# Changing a minibinder against lysozyme g

The target was lysozyme g from Clupeocephala.

Target sequence: MSTYAQEAKEDLPHINKYKDKIISAANNCNVPPSVVAGIISRETRGGRGAGFTSDGWGDNRNAFGLMQVDIRYHMPQGAWDSQTHIEQGIGILQYFLTDFKDKRPSWSAAQQLKGALAAYNMGTERMDYNNVDAHTTGGDYSADVLARAEFFKRNGY

Starting binder sequence: MEEKAIAEFKKFIDENFDKLTVDEVLKEILDFAKKNGINIIMVFASINGVMEEANPEKYEEVMKEEEDKTKDLLKKEPR

Computed backbone of the complex, before any changes:
């Protein structure tokens, strides 16, 4: 089991507290629940990440909620652990999915999703399209989230 | 951040949200942010849940009015 999958396994009982909200948000937005769970696991370890406050702040209060929405760019919607907040995060991911479908139509759906996940973390302005994770946090953001998503897919998401 | 002040403001909002107009809510939020030296966006983040739980329809009106007043429509930005 990969290090990413091992962390996802540790996060599973904590992610499960939000399971109904995650599944509802993902279905409303037509994104796999496993991917949403993967983002929440990578971003906040299910609301338990180092530096994540009990009232939903990370990144020195620049990022809000389970999906770590950056308040310098987005007006936060809903409570930090609400379905409304999770849907806001998915909406940002969907913006980048649409962007990749338009700009990289020859990429497979899997490649477009990986690119959109990398863009979720870093935007597209300085993206290396030959290696979408090259400049993401830790150099592995999309690979990490996808590995976690695979675990959550097999575990009820 | 003033954790005690935020807790008291959340209680005030929870008790009064239904009685206040949208404009009164926005004024209360602005006044609280100024008095305590807190970024108004962070105040919204802290009380969004209380407003939405108390009255989802009025909450949506508050957020729409705030969006109209700020005119802060950022696109193409990461999360």
């Amino acid at each position: 089991m990969s290090t990413y999958a091992q962390e996802a396994k540790e996060d599973l009982p904590h992610i499960n507290k939000y399971k109904d909200k995650i599944i509802s948000a993902a279905n409303n937005c037509n994104v796999p629940p496993s991917v949403v769970a993967g983002i929440i696991s990578r971003e906040t370890r299910g609301g338990r990440g180092a530096g994540f406050t009990s009232d939903g702040w990370g990144d020195n209060r620049n990022a809000f909620g389970l999906m770590q929405v950056d308040i310098r760019y987005h007006m936060p919607q809903g409570a930090w652990d609400s379905q409304t907040h999770i849907e806001q995060g998915i909406g940002i991911l969907q913006y980048f999915l649409t962007d990749f479908k338009d700009k990289r139509p020859s990429w497979s759906a899997a490649q477009q999703l990986k690119g959109a996940l990398a863009a979720y973390n870093m935007g597209t302005e300085r993206m290396d399209y030959n290696n979408v994770d090259a400049h993401t946090t830790g150099g592995d953001y999309s690979a990490d989230v996808l590995a976690r998503a695979e675990f959550f897919k097999r575990n009820g998401y | 951040m003033e954790e005690k002040a935020i807790a008291e403001f959340k209680k005030f909002i929870d008790e009064n949200f239904d009685k206040l107009t949208v404009d009164e809510v926005l004024k209360e939020i602005l006044d609280f942010a100024k008095k305590n030296g807190i970024n108004i966006i962070m105040v919204f983040a802290s009380i969004n849940g209380v407003m939405e739980e108390a009255n989802p329809e009025k909450y949506e009106e508050v957020m729409k009015e705030e969006e109209d007043k700020t005119k802060d429509l950022l696109k193409k930005e990461p999360r």

All structures and effects on binding described here came from computation, not from measurement.

## Glutamate 52 to threonine

Changing the binder's glutamate 52 to threonine was predicted to be damaging. From helix 3, Glu52 had hydrogen bonded to the target's Thr84. Threonine made no lasting contact, probably because it was too short to span the gap. The starting design remained the running best.

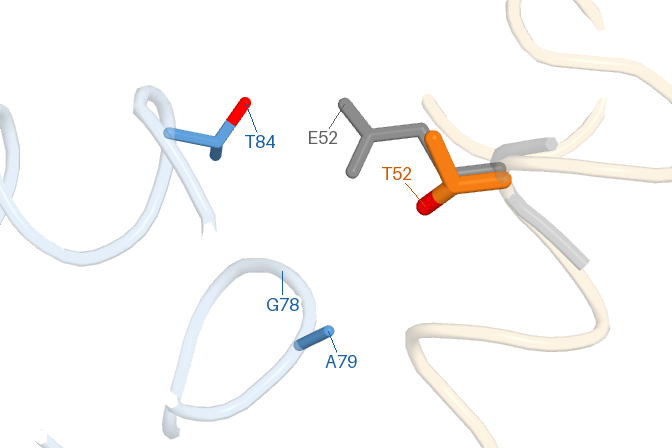
Glutamate 52 (gray) to threonine (orange), with the target's Gly78, Ala79 and Thr84 in blue. Each close-up shows one of several predicted models, with close polar atoms joined by dashes; the text follows the consensus of the predictions, so the two can differ.

## Tyrosine 59 to tryptophan

In binder helix 4, tyrosine 59 to tryptophan was predicted to be severely deleterious. Tyr59 had hydrogen bonded to the backbone of the target's Gly78, and the new design could not be placed reliably on the target. Tryptophan is bulkier and lacks the hydroxyl, so it may have been unable to reproduce that bond.

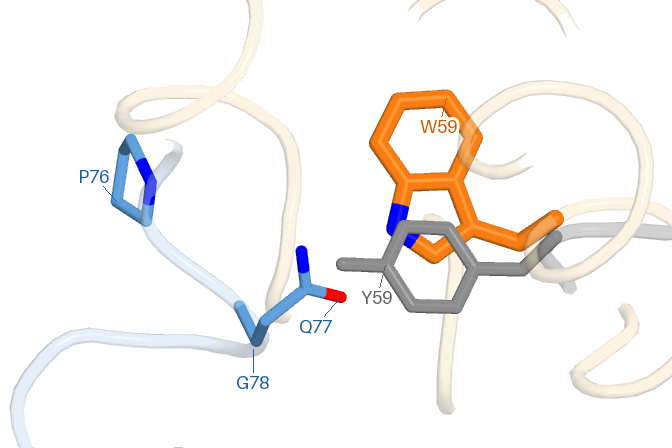
Tyrosine 59 to tryptophan, overlaid on the earlier pose beside target Pro76, Gln77 and Gly78.

## Tyrosine 59 to arginine

Changing the same tyrosine 59 to arginine was predicted to be highly damaging, and left no convincing bound structure. Arginine can donate hydrogen bonds, but its flexible, charged side chain was presumably a poor substitute for a rigid ring holding a hydroxyl against the target's Gly78.

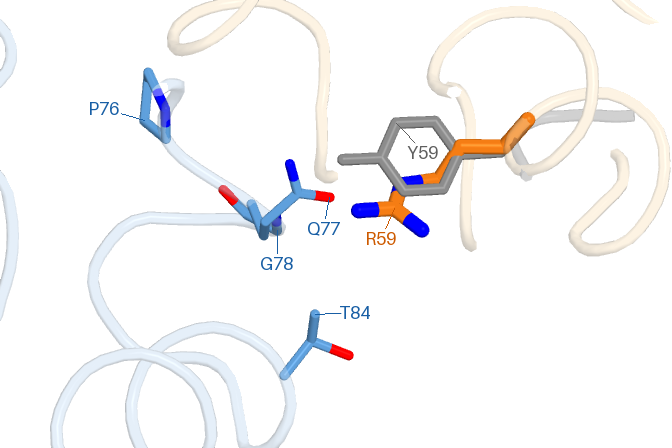
Tyrosine 59 to arginine, overlaid on the earlier pose near target Pro76, Gln77, Gly78 and Thr84.

## Methionine 63 to serine

Methionine 63 to serine, in binder helix 4, was predicted to be strongly deleterious. Met63 had rested against the target's Met75, and with serine the binder's position became uncertain. A small polar side chain probably left that hydrophobic surface uncovered.

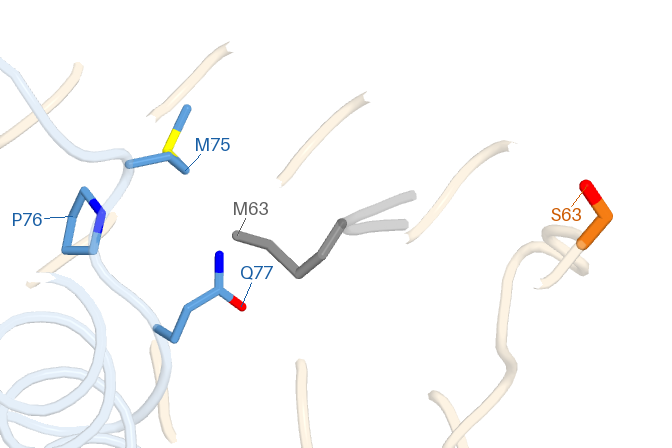
Methionine 63 to serine, superimposed on the earlier pose with target Met75, Pro76 and Gln77.

## Serine 46 to asparagine

Serine 46 to asparagine, in binder helix 3, was predicted to be advantageous. Ser46 had no stable partner, whereas the longer asparagine just reached the target's Asp55 and Trp57.

Farther away, binder Thr70 settled against target Met75, binder Leu74 met target His74, and binder Lys75 formed a hydrogen bond between its backbone and that of target Arg72. Binder Pro78 lost its contact with target Tyr73. The benefit may have come from this wider adjustment as much as from the asparagine's own light contacts. This design became the running best, carrying Asn46 forward.

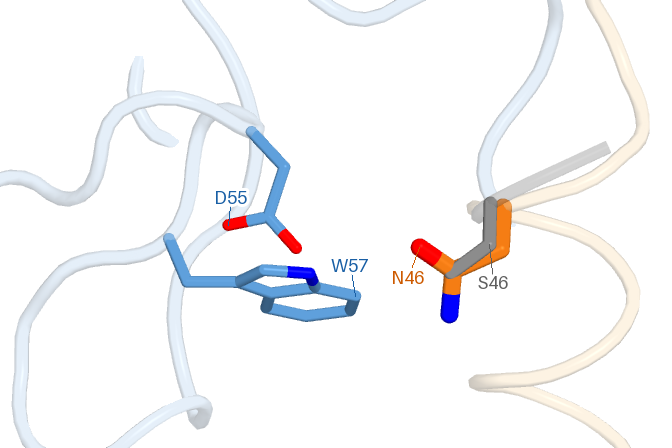
Serine 46 to asparagine, beside target Asp55 and Trp57.

## Tyrosine 59 to proline

The binder change tyrosine 59 to proline was predicted to be severely damaging, and no dependable complex emerged. Proline could not supply the side-chain hydrogen bond to target Gly78, and it may also have distorted helix 4.

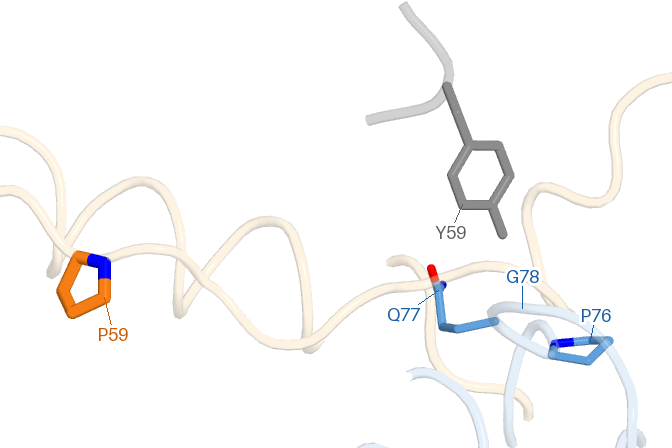
Tyrosine 59 to proline, placed on the earlier pose with target Pro76, Gln77 and Gly78.

## Glutamate 52 to arginine

Switching the binder's glutamate 52 to arginine was predicted to be highly deleterious. The acidic partner of target Thr84 became a longer, positive residue, which probably did not fit the same hydrogen bond. The modelled complex was too uncertain to show what arginine did instead.

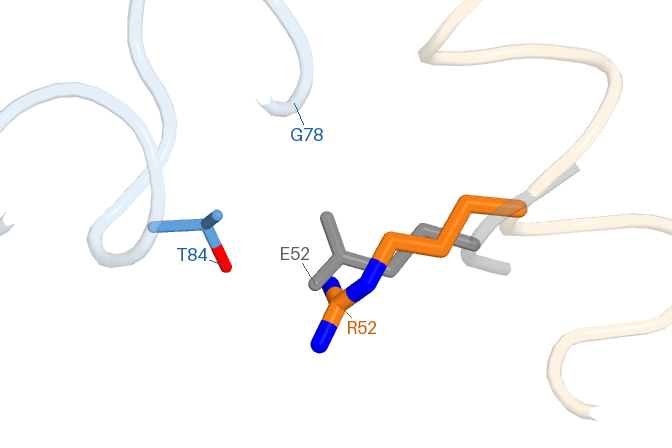
Glutamate 52 to arginine, near target Gly78 and Thr84.

## Aspartate 18 to glutamate, leucine 30 to methionine, alanine 54 to lysine and threonine 70 to valine

Together, these four binder changes were predicted to be neutral. Positions 18, 30 and 54 had no persistent target contact before or after. In helix 4, Val70 lay against target Met75 as the similarly shaped threonine had, suggesting that this contact did not need a hydroxyl. Binder Asn48 lost its hydrogen bond to the backbone of target Gly78. None of the changes was kept.

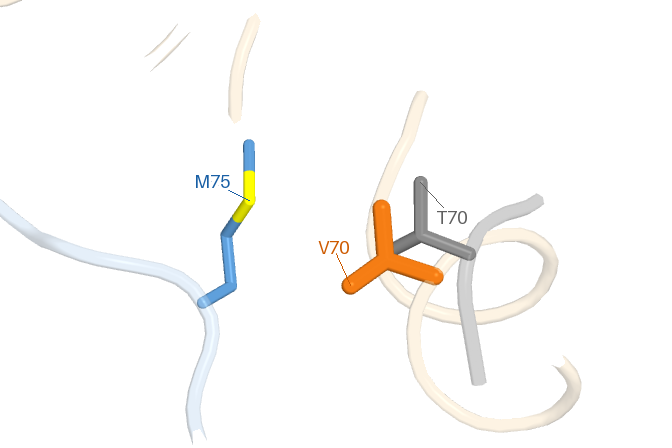
Threonine 70 to valine, next to target Met75.

## Methionine 63 to tyrosine

Changing the binder's methionine 63 to tyrosine was predicted to be beneficial. Methionine had only packed against target Met75. Tyrosine preserved that contact, hydrogen bonded to the same residue's backbone and reached target Gln77. A ring tipped with a hydroxyl seemed well suited to a site offering both a greasy side chain and an accessible backbone.

Binder Asn46 also gained a hydrogen bond and firmer contact with target Trp57, while binder Glu67 met target Met75. Tyr63 joined Asn46 in the running best.

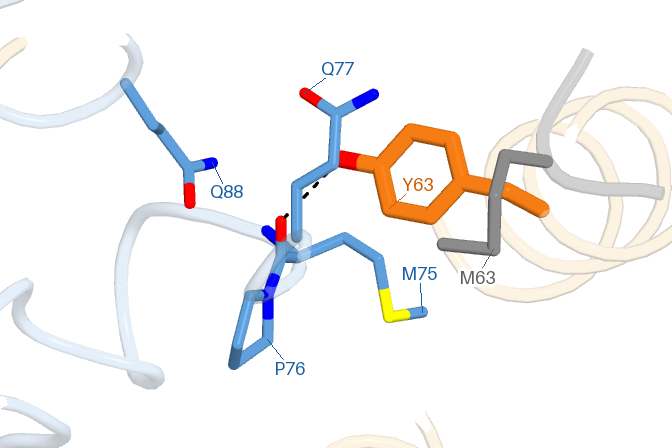
Methionine 63 to tyrosine, among target Met75, Pro76, Gln77 and Gln88.

## Phenylalanine 44 to tyrosine, alanine 45 to methionine, glutamate 52 to phenylalanine and tyrosine 59 to asparagine

This set of binder changes was predicted to be very damaging, and gave no trustworthy bound arrangement. Phe44 had leaned on target Met75, and little Ala45 had nestled among target Trp57, Phe64 and Pro76, where methionine might have been crowded. The side chains that bonded to target Thr84 and Gly78 from positions 52 and 59 were replaced too. This design alone could not assign the blame.

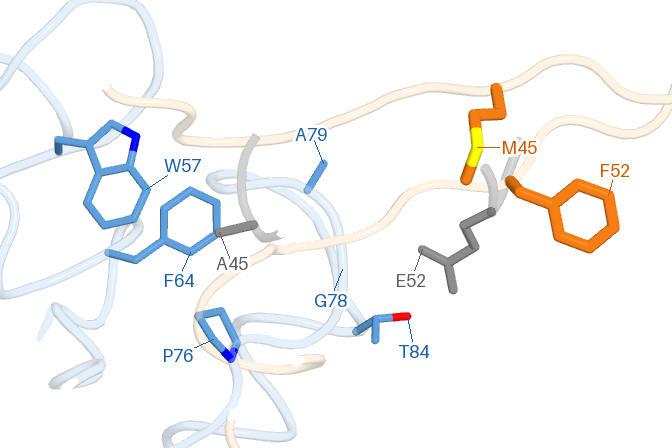
Alanine 45 to methionine and glutamate 52 to phenylalanine, overlaid on the earlier pose with target Trp57, Phe64, Pro76 and Thr84.

## Methionine 1 to aspartate

At the binder's N terminus, methionine 1 to aspartate was predicted to be tolerated. Neither residue engaged the target, which probably explained the indifference. Binder Asn48 picked up a contact with target Gln77, but the running best stayed as it was.

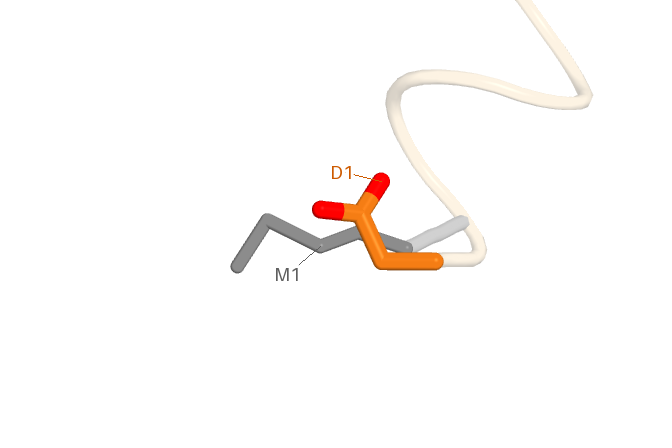
Methionine 1 to aspartate, with no target residue near enough to draw.

## Tyrosine 59 to asparagine

On its own, the binder's tyrosine 59 to asparagine was predicted to be strongly deleterious, leaving the binding position unresolved. Asparagine is polar but was likely too short to reach target Gly78. This change could have been enough to sink the earlier combination that included it, although that did not clear the other three.

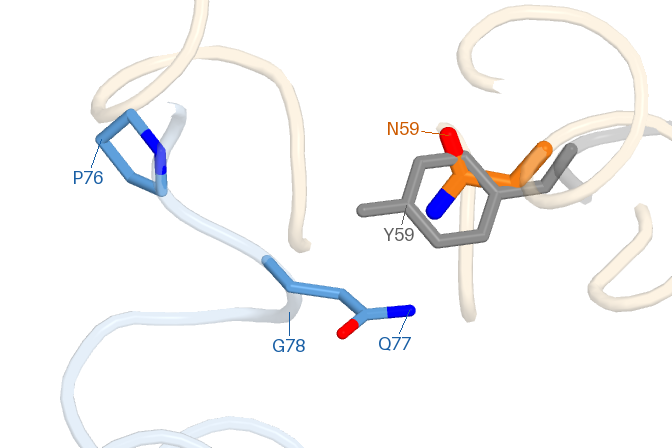
Tyrosine 59 to asparagine, superimposed on the earlier pose beside target Pro76, Gln77 and Gly78.

## Leucine 26 to isoleucine, methionine 42 to tyrosine, glutamate 66 to methionine and glutamate 67 to tyrosine

As a group, these binder changes were predicted to be advantageous. In helix 3, Tyr42 retained methionine's packing against target Trp57 and Arg61 and added a hydrogen bond to that arginine, which also gained a salt bridge with binder Glu2.

Position 26 made no steady contact either way. Position 66 only grazed target Met75 before and after, and Tyr67 touched it more lightly than glutamate had. The new bonds to Arg61 offered a plausible explanation, but no change was tested alone. All four entered the running best.

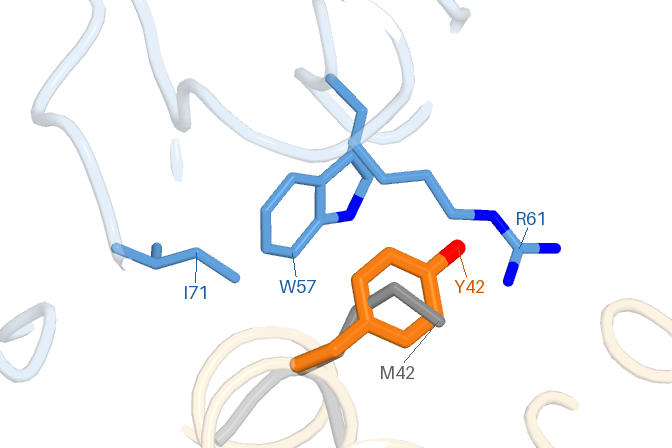
Methionine 42 to tyrosine, with target Trp57, Arg61 and Ile71.

## Tyrosine 42 to arginine

The predicted effect of changing binder tyrosine 42 to arginine was neutral. Arginine still lay against target Trp57 and Arg61 and also reached Ile71, but lost the hydrogen bond. The salt bridge to target Arg61 passed from binder Glu2 to Glu3. Packing by a long side chain may have mattered more here than that hydrogen bond. Tyr42 was retained.

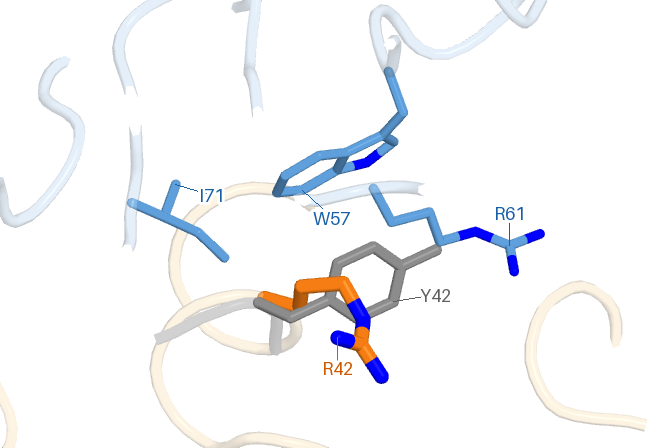
Tyrosine 42 to arginine, with target Trp57, Arg61 and Ile71.

## Proline 78 to valine

In the binder's tail, proline 78 to valine was predicted to be tolerated. Pro78 by now rested on target Tyr95. Valine touched both Tyr95 and its neighbour Phe96, and binder Arg79 gained a hydrogen bond to target Tyr73. The extra contacts brought no clear gain, and proline stayed.

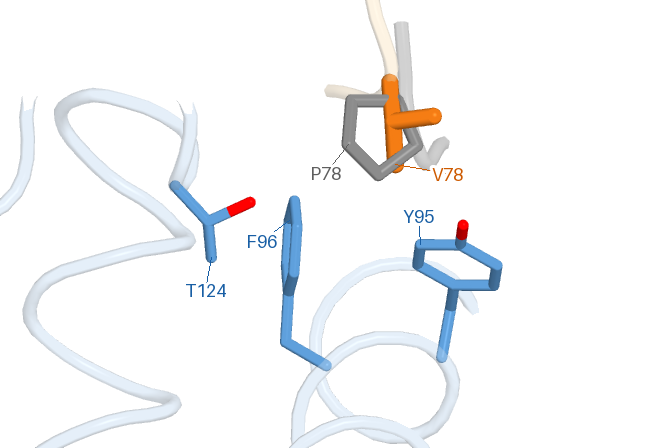
Proline 78 to valine, near target Tyr95, Phe96 and Thr124.

## Asparagine 46 to serine, methionine 51 to arginine, tyrosine 63 to phenylalanine and methionine 66 to lysine

Combining these binder changes was predicted to be severely deleterious, with no reliable placement on the target. The design gave up the asparagine that bonded to target Trp57 and the hydroxyl that bonded to the backbone of target Met75. It also put positive charges at positions 51 and 66, which had made little or no contact. Losing both bonds may have contributed, but the four effects could not be separated.

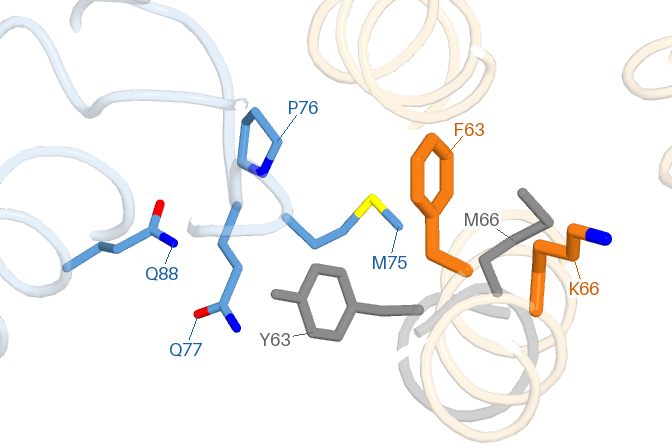
Tyrosine 63 to phenylalanine and methionine 66 to lysine, with target Met75, Pro76, Gln77 and Gln88.

## Glutamate 77 to glutamine

Glutamate 77 to glutamine, in the binder's tail, was predicted to be neutral. The residue's contact moved from target Tyr73 to His74, and binder Pro78 slipped off target Tyr95. The negative charge appeared dispensable, but the change was not adopted.

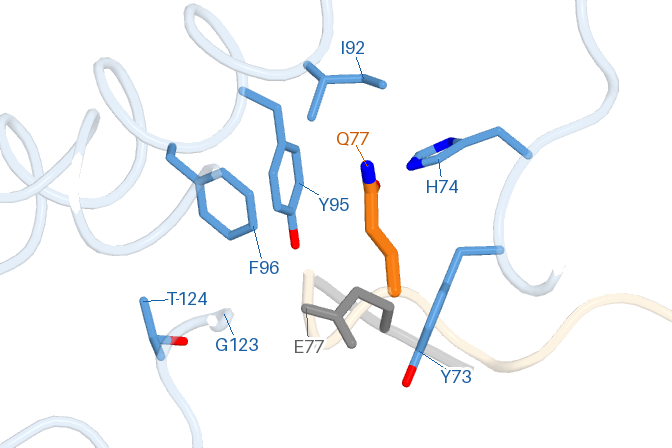
Glutamate 77 to glutamine, with target residues including Tyr73, His74 and Tyr95.

## Glycine 49 to tyrosine

In binder helix 3, glycine 49 to tyrosine was predicted to be damaging. Glycine had brushed the target's Gly78 and Ala79, while tyrosine packed against Ala79. That contact did not itself explain the loss, though a large ring may have hindered the helix's close approach. Gly49 remained.

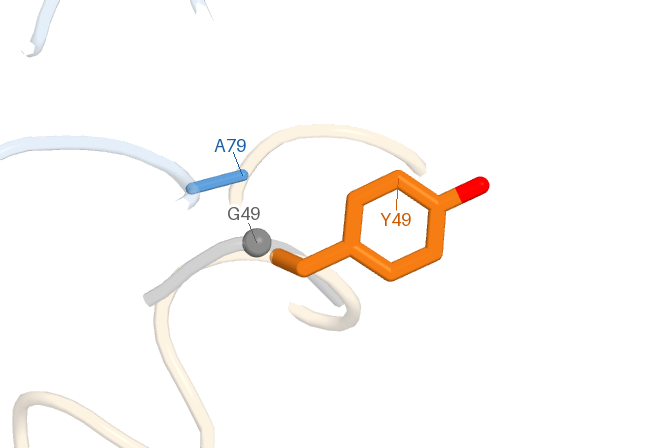
Glycine 49 to tyrosine, beside target Ala79.

## Lysine 75 to glutamate

Changing lysine 75 to glutamate in the binder's tail was predicted to be tolerated. Lysine had held a positive charge near target Arg72. Glutamate removed that pairing of like charges, kept the backbone hydrogen bond to Arg72 and the packing against target Arg72 and Tyr73, and added a hydrogen bond to Tyr73. The contacts did not reveal why this brought no clear benefit, and the change was left out.

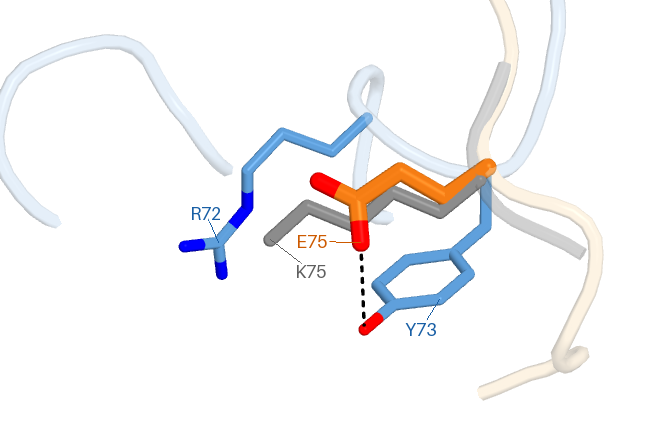
Lysine 75 to glutamate, beside target Arg72 and Tyr73.

## The final design

The best design overall combined serine 46 to asparagine and methionine 63 to tyrosine with the group that introduced Ile26, Tyr42, Met66 and Tyr67. Relative to the start, these six changes were predicted to be highly beneficial, and the interface was modelled with confidence.

Final binder sequence: MEEKAIAEFKKFIDENFDKLTVDEVIKEILDFAKKNGINIIYVFANINGVMEEANPEKYEEVYKEMYDKTKDLLKKEPR

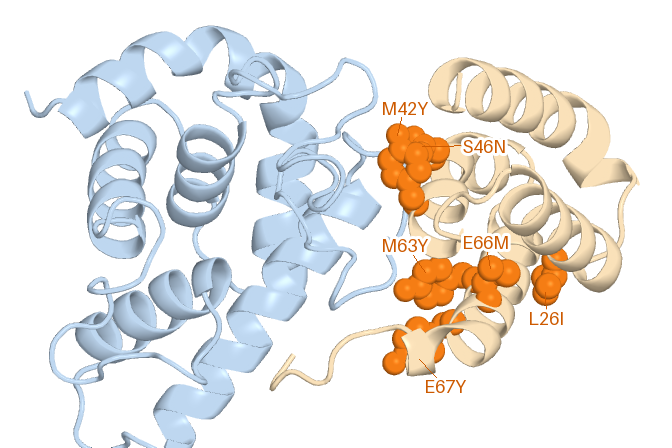
The final complex, with the target in pale blue, the binder in pale orange and the changed side chains as orange spheres.

## What this target wants from a binder

The predictions favored a binder that covered the target's Met75 and Pro76 while hydrogen bonding to the backbone from Met75 to Gly78. Binder Ile41, Phe44, Ala45 and Thr70 supplied packing, and Asn48, Tyr59 and Tyr63 supplied the bonds. Tyrosine was preferred over every replacement tried at position 59, and at position 63 it surpassed methionine, which far surpassed serine.

Around that core, the models favored glutamate at binder position 52 for target Thr84, asparagine at 46 for target Trp57, and a large side chain such as tyrosine or arginine at 42 against target Trp57 and Arg61. The changes tried at the binder's N terminus and in its tail made little predicted difference. The predictions argued against replacing Tyr59, putting a small polar residue at 63, shortening Glu52 or reversing its charge, and adding a bulky ring at Gly49.